# Mutating a minibinder against an Asteroideae carboxylesterase

The target is a carboxylesterase from Asteroideae: MDPSHDHIIKEIPGLIRLYKNDCYQKLGGTDTVPASTDPTIGVQSKDVVISPDTPLSARLYILKTANSNLRKLPLLVFYHGGAFIIDTAASPICHNILNLVASESNVVIVSVDYRTAPDHPVPTCFQDPWDAIKWVALHATGNGPEPWLN

The starting design is a 67-residue minibinder: SPPFEFAFVYRERGSVQPAPTREQLRRVLRVLRRHLGDRVRLYRLRFPRDLSEFSIANEVGAEEITL

The two are predicted to dock like this:
Amino acid sequence: MDPSHDHIIKEIPGLIRLYKNDCYQKLGGTDTVPASTDPTIGVQSKDVVISPDTPLSARLYILKTANSNLRKLPLLVFYHGGAFIIDTAASPICHNILNLVASESNVVIVSVDYRTAPDHPVPTCFQDPWDAIKWVALHATGNGPEPWLN
Amino acid sequence: SPPFEFAFVYRERGSVQPAPTREQLRRVLRVLRRHLGDRVRLYRLRFPRDLSEFSIANEVGAEEITL
Repeated sequence: MDPSHDHIIKEIPGLIRLYKNDCYQKLGGTDTVPASTDPTIGVQSKDVVISPDTPLSARLYILKTANSNLRKLPLLVFYHGGAFIIDTAASPICHNILNLVASESNVVIVSVDYRTAPDHPVPTCFQDPWDAIKWVALHATGNGPEPWLN
Repeated sequence: SPPFEFAFVYRERGSVQPAPTREQLRRVLRVLRRHLGDRVRLYRLRFPRDLSEFSIANEVGAEEITL
């Protein structure tokens, strides 16, 4: 927290507050929940690293109760909202929605944890999603680094 | 705030991730409309197309699916 709130330069409600000394405070979208196995709906999620040097990661979702040995499920890539400032792939709203989508539509989901502003200025939030698509493409032959996508 | 973006990502040949069938597509659309309403965009993206921009709607070969 910036030690002096009297030096607020700018505030966008619900998103971010900027202080005179280049500090900031995100005003929402900072809560996280862990990846999970949900026995009620049968969806399993896990966090994976796409690029360790960036870093870039994703949360994967799969419906385990729909015969997980079948590798012929469509792949759905997801990018969270939040104006490129708030939320992450671990945000509760994203996690809850994607559990429901995976459960109700029986697709494999890749939720990209792209880097956000202000620590990562635009165009990082546009470049990371493209790098995630390239990583997905590595799995097209069944020999990619992530078994859930093979 | 920008909408949530989803993309089916597949390759027509040689891929273990198939294109969605019409029924799978209809099911996904119904689920997305129910839970996200107007806050969602859904796309179809076929490999091996090279994506040069972040927005899937701006990539050559990306096709928005109307909700």

All structures and binding effects described here are predicted by computation, not measured.

1. R27→Q comes out about level in the prediction with the starting design, which remains the parent, the best design so far. In the binder's first helix, R27 hydrogen-bonds to the backbone of target E104 and rests against S105. Glutamine touches both residues but loses the bond, which therefore seems dispensable.

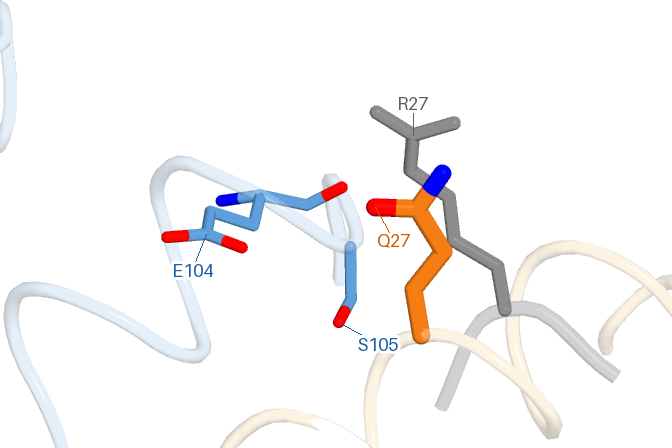
R27→Q beside target E104 and S105, with the old side chain in gray, the new one in orange and target residues in blue. Throughout, dashed lines are the polar contacts of just the one model drawn; the discussion ignores those that don't recur across predictions.

2. L32→I leaves the prediction essentially unchanged and is not kept. Leucine at this first-helix position only grazes target V101, as does isoleucine. The two have the same size and similar nonpolar character, which may explain the tie.

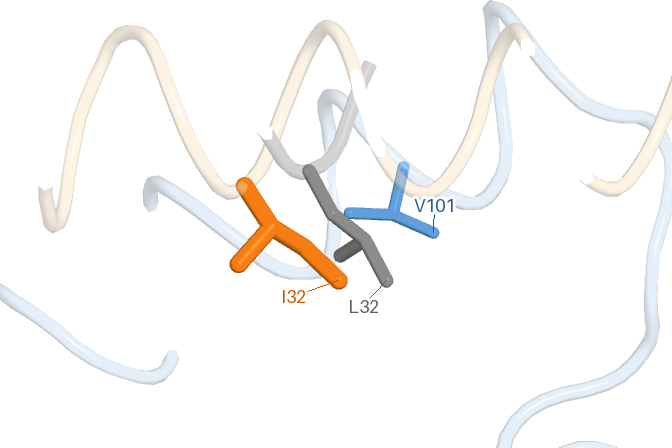
L32→I near target V101.

3. With F47→Y, the mutant and the parent finish about even, so the parent stays. Binder loop residue F47 lies against target V136 and A137, and tyrosine also reaches A140. Elsewhere, binder R30 gains a salt bridge to target E104, but the additions bring no net predicted benefit.

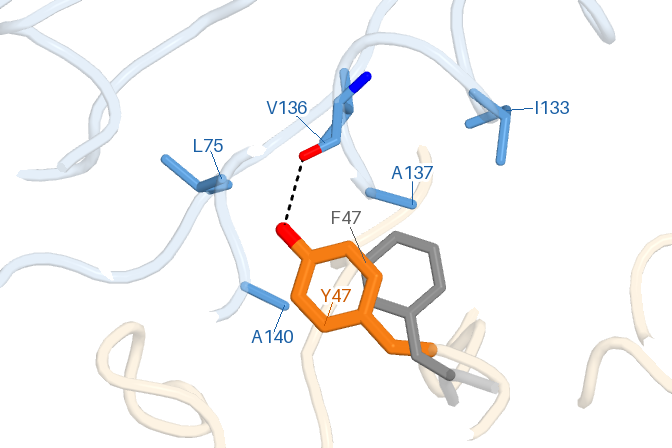
F47→Y among target L75, I133, V136, A137 and A140.

4. Q24→E makes little difference to the prediction and is set aside. This first-helix position keeps its contact with target P74, and the new negative charge pairs with target R71. Meanwhile, binder Q17 loses its hydrogen bond to target L149 and binder P18 leaves target P74, possibly offsetting the salt bridge.

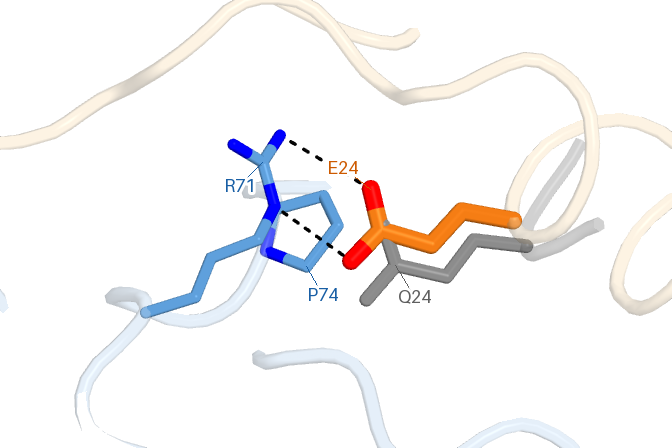
Q24→E with target R71 and P74.

5. L32→N comes out far behind in the prediction. The parent's leucine hardly reaches target V101, yet the mutant cannot be placed reliably on the target, so contacts do not explain the loss. Asparagine is polar and poorly suited to helices, and it may unsettle the binder's first helix where isoleucine does not.

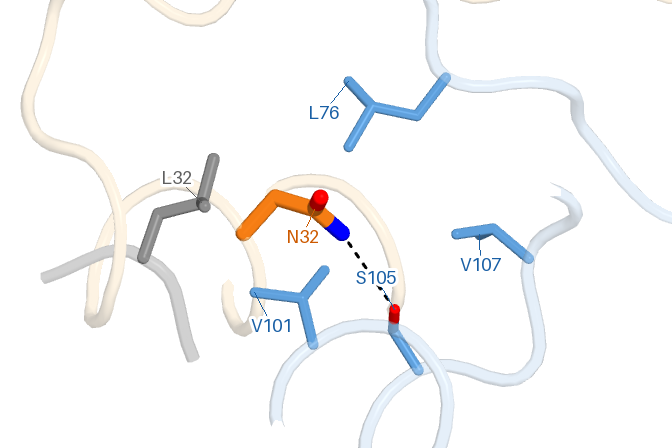
L32→N among target L76, V101, S105 and V107.

6. The prediction puts Q24→F far behind the parent. Glutamine in the binder's first helix rests on target P74, whereas phenylalanine yields no trustworthy model of the complex. Since glutamate is tolerated, the site may suit a flexible polar side chain better than a bulky ring.

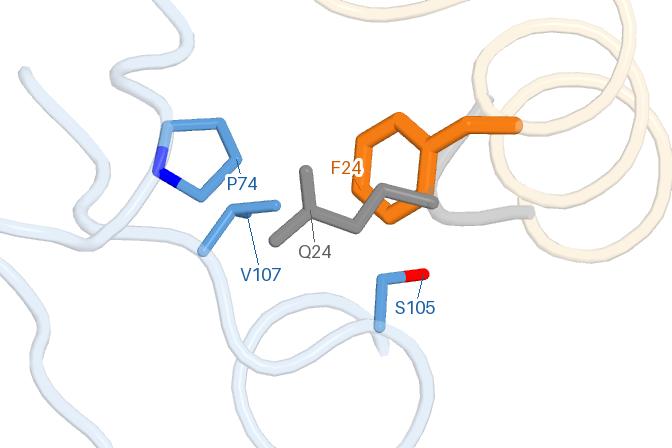
Q24→F near target P74, S105 and V107.

7. Q17→Y roughly ties with the parent and is not carried forward. In the loop after the binder's first strand, tyrosine preserves glutamine's contact with target L75 and its hydrogen bond to the backbone of L149, while adding contact with H139. Either side chain appears able to do this job.

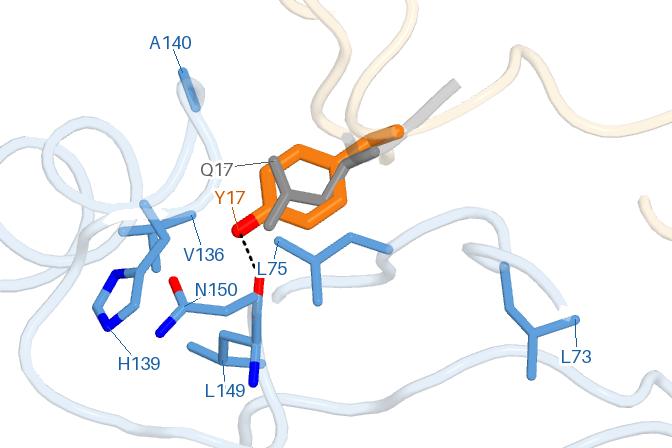
Q17→Y with target residues including L75, H139 and L149.

8. V28→N falls far behind in the prediction. Valine in the binder's first helix only brushes target L76 and S105, and the mutant's placement is too uncertain to read contacts from. As at binder position 32, asparagine may disturb the helix or its nonpolar packing, so light contact does not make a position safe to change.

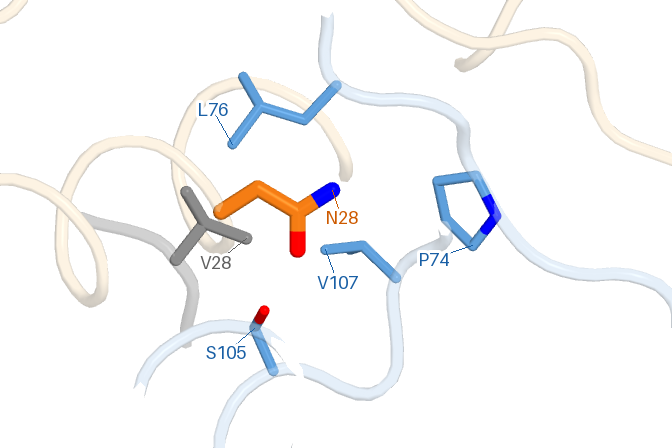
V28→N among target P74, L76, S105 and V107.

9. The P18→F mutant comes out behind the parent. Proline, in the loop before the binder's first helix, nestles against target K72, L73 and P74; phenylalanine meets R71 and K72 instead. The binder shifts, its V16 loses a backbone hydrogen bond to target A140, and its first strand loses packing against target L76 and F78. The compact, rigid proline probably helps seat the loop.

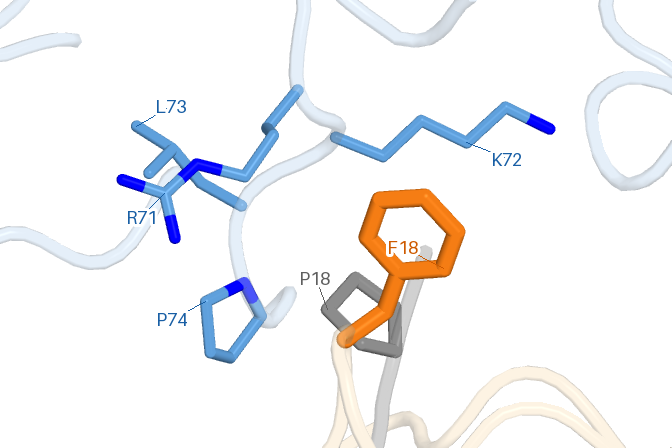
P18→F beside target R71, K72, L73 and P74.

10. P20→L lands behind in the prediction. Leucine in the same binder loop retains proline's contact with target P74 and adds V107. However, binder F4 comes away from target F78 and H80, and binder E5 loses its backbone hydrogen bond to target Y79. The local gain seems to come at the expense of the first strand.

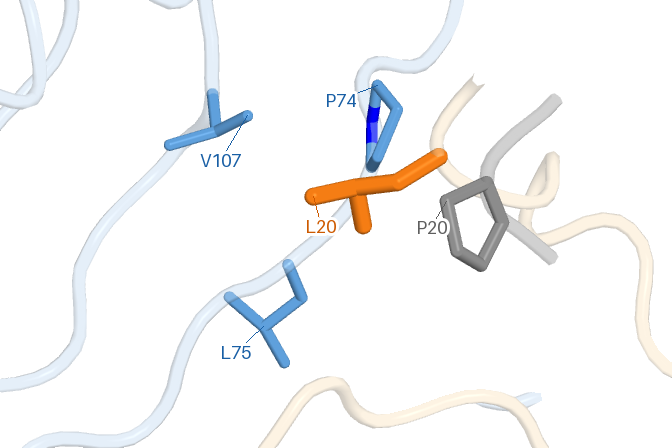
P20→L with target P74, L75 and V107.

11. With V31→N, the design ends up behind the parent. Valine in the binder's first helix sits against target V101 and E104, and asparagine trades this packing for a hydrogen bond to S105. The binder moves, losing the backbone bond between its E5 and target Y79. A polar bond appears to be a poor substitute for nonpolar packing here.

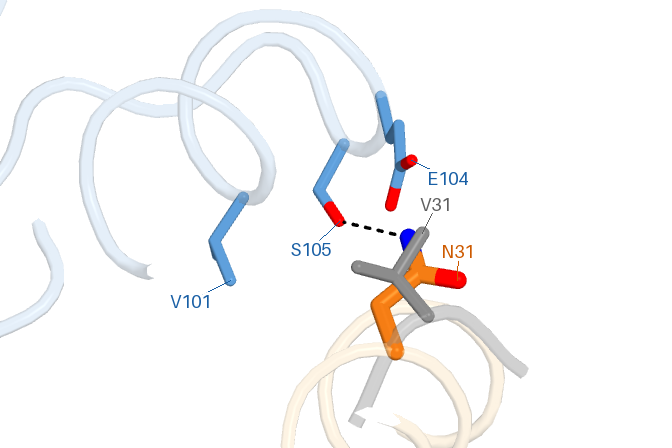
V31→N beside target V101, E104 and S105.

12. The prediction places P18→Y behind the parent. Tyrosine in the binder loop keeps target K72 but gives up L73 and P74. New contacts elsewhere, such as binder I56 with target W130, do not compensate. As with phenylalanine, an aromatic ring seems unable to reproduce proline's fit.

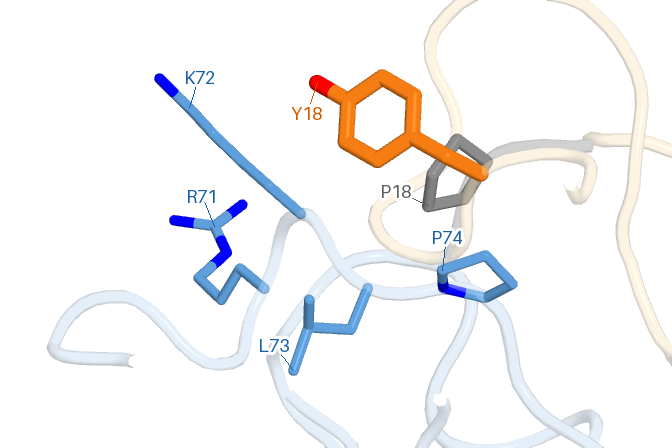
P18→Y near target R71, K72, L73 and P74.

13. E59→F comes out ahead in the prediction and becomes the parent. Glutamate in the binder's second helix has no lasting contact with the target, whereas phenylalanine settles against target P129, W130 and I133. These helical residues offer a hydrophobic surface that an aromatic ring can cover far better than a charged group, which likely explains the gain. Binder L51 also picks up target A137 and L138.

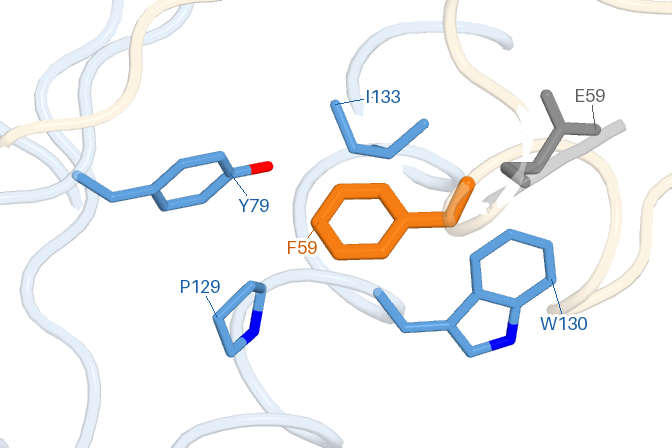
E59→F among target Y79, P129, W130 and I133.

14. P18→W finishes far behind the new parent. Tryptophan touches only target K72, losing proline's contacts with L73 and P74, and binder V16 loses its backbone bond to target A140. Every aromatic tried at this loop position fares worse, which supports the idea that proline's shape matters more than added surface.

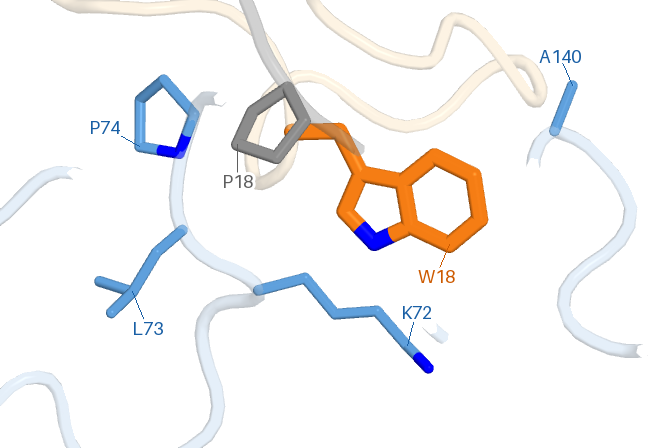
P18→W with target K72, L73, P74 and A140.

15. A7→Y moves ahead in the prediction and is carried forward with E59→F. Alanine in the binder's first strand contributes a backbone hydrogen bond to target V77. Tyrosine keeps it and adds side-chain contact with target Y79, while binder F6 regains target L98. The benefit plausibly comes from extra packing that leaves the strand pairing intact.

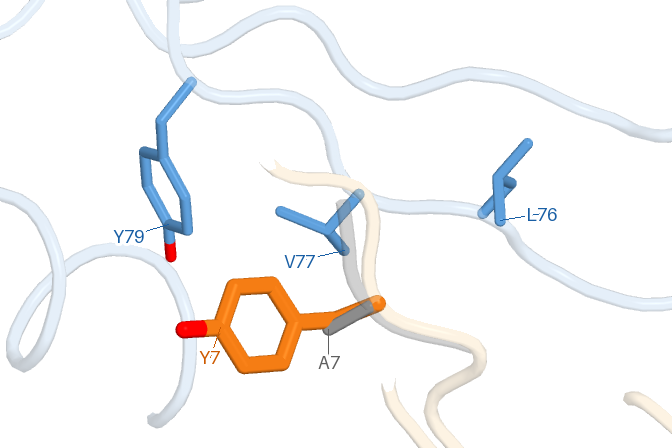
A7→Y beside target L76, V77 and Y79.

16. The L32→A mutant comes out ahead and takes over as the parent. By this stage, leucine in the binder's first helix presses against target V101, which alanine scarcely reaches. Elsewhere, binder E5 and F8 gain packing with target Y79 and V107, respectively, and binder Q24 bonds to the backbone of target S105. Alanine may let the helix settle better: it is smaller than leucine or isoleucine and, unlike asparagine, nonpolar and helix-favoring.

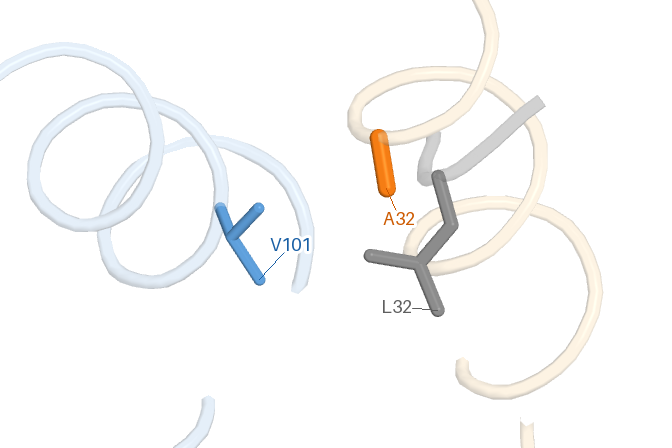
L32→A near target V101.

17. F8→R drops far behind in the prediction. Phenylalanine in the binder's first strand covers target P74, L76 and V107, while arginine merely skims L76. This nonpolar patch offers no partner for a positive charge, so the mutant probably loses hydrophobic packing with nothing to replace it.

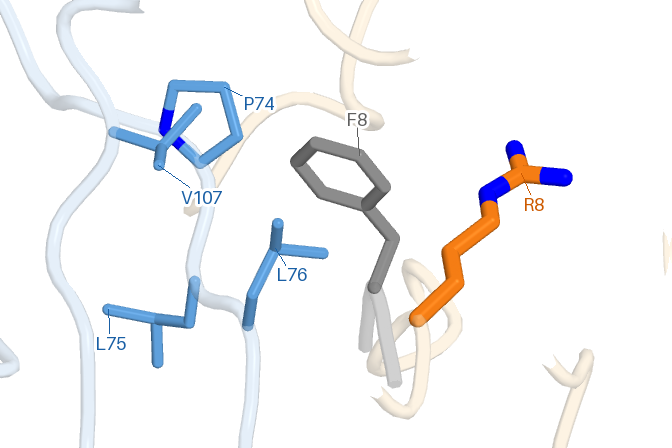
F8→R among target P74, L75, L76 and V107.

18. Y7→V is about level with the parent, so tyrosine stays. Valine preserves both the backbone bond to target V77 and the contact with Y79, although binder F59 loses touch with that tyrosine. This strand position seems to benefit from more bulk than alanine without requiring a ring.

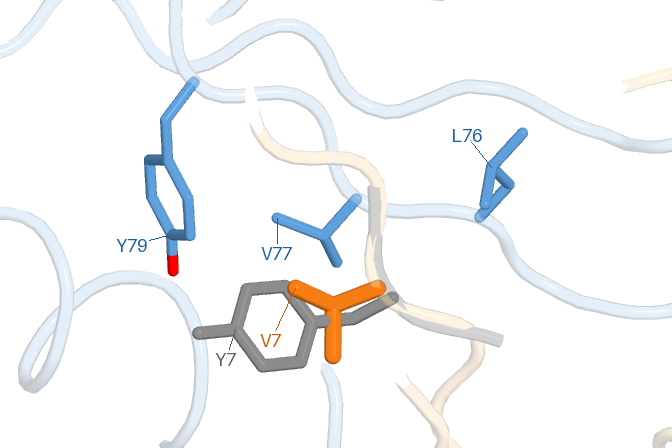
Y7→V with target L76, V77 and Y79.

19. The prediction shows no real change for F4→M, and the parent is retained. Phenylalanine early in the binder's first strand contacts target F78, H80 and G81. Methionine still reaches F78 and H80, suggesting that a flexible hydrophobic side chain can stand in for the ring.

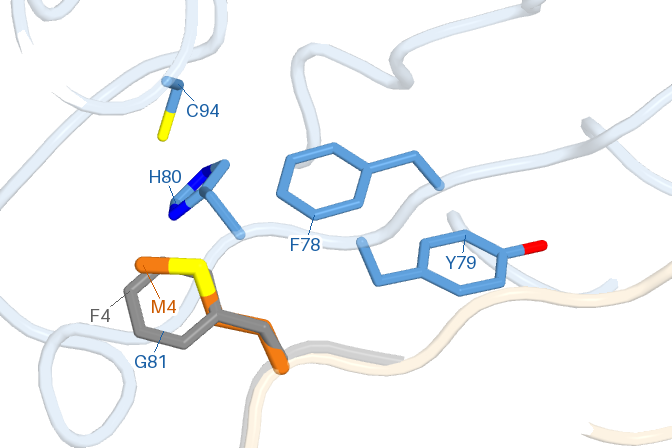
F4→M among target F78, Y79, H80, G81 and C94.

The best design overall carries A7→Y/L32→A/E59→F and comes out far ahead of the starting design in the prediction, with a confidently modelled interface.

Its sequence is: SPPFEFYFVYRERGSVQPAPTREQLRRVLRVARRHLGDRVRLYRLRFPRDLSEFSIANFVGAEEITL

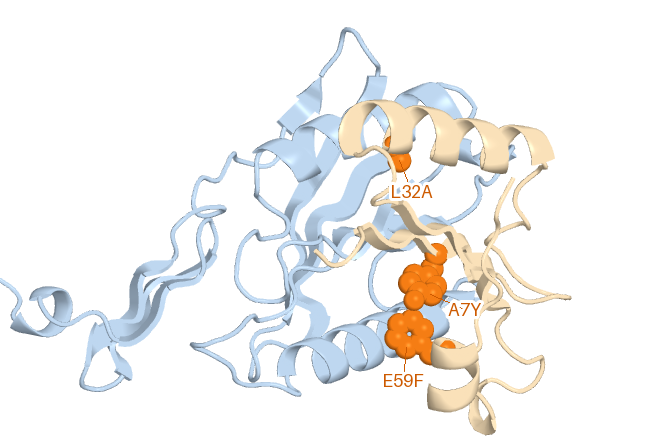
The final complex, with the target in pale blue, the binder in pale orange and the side chains of A7→Y/L32→A/E59→F as orange spheres.

Against this target, the predictions favor a binder strand whose positions 5, 7 and 9 pair through the backbone with target Y79, V77 and L75. Largely nonpolar side chains support that pairing: phenylalanine or methionine at binder position 4, tyrosine or valine at 7, and phenylalanine at 8. In the following loop they favor prolines at 18 and 20, next to target P74, and accept glutamine or tyrosine at 17 to bond with target L149.

In the binder's first helix, the preferred residues are glutamine or glutamate at 24, valines at 28 and 31 near target V101, and a small alanine at 32. The second helix gains from phenylalanine at 59, covering target P129, W130 and I133.

The predictions argue against aromatics at binder positions 18 and 24, leucine at 20, arginine at 8, and asparagine at 28, 31 or 32. Mutants with new salt bridges show no net advantage, and added hydrophobic contact improves predicted binding only in designs that keep the strand pairing intact.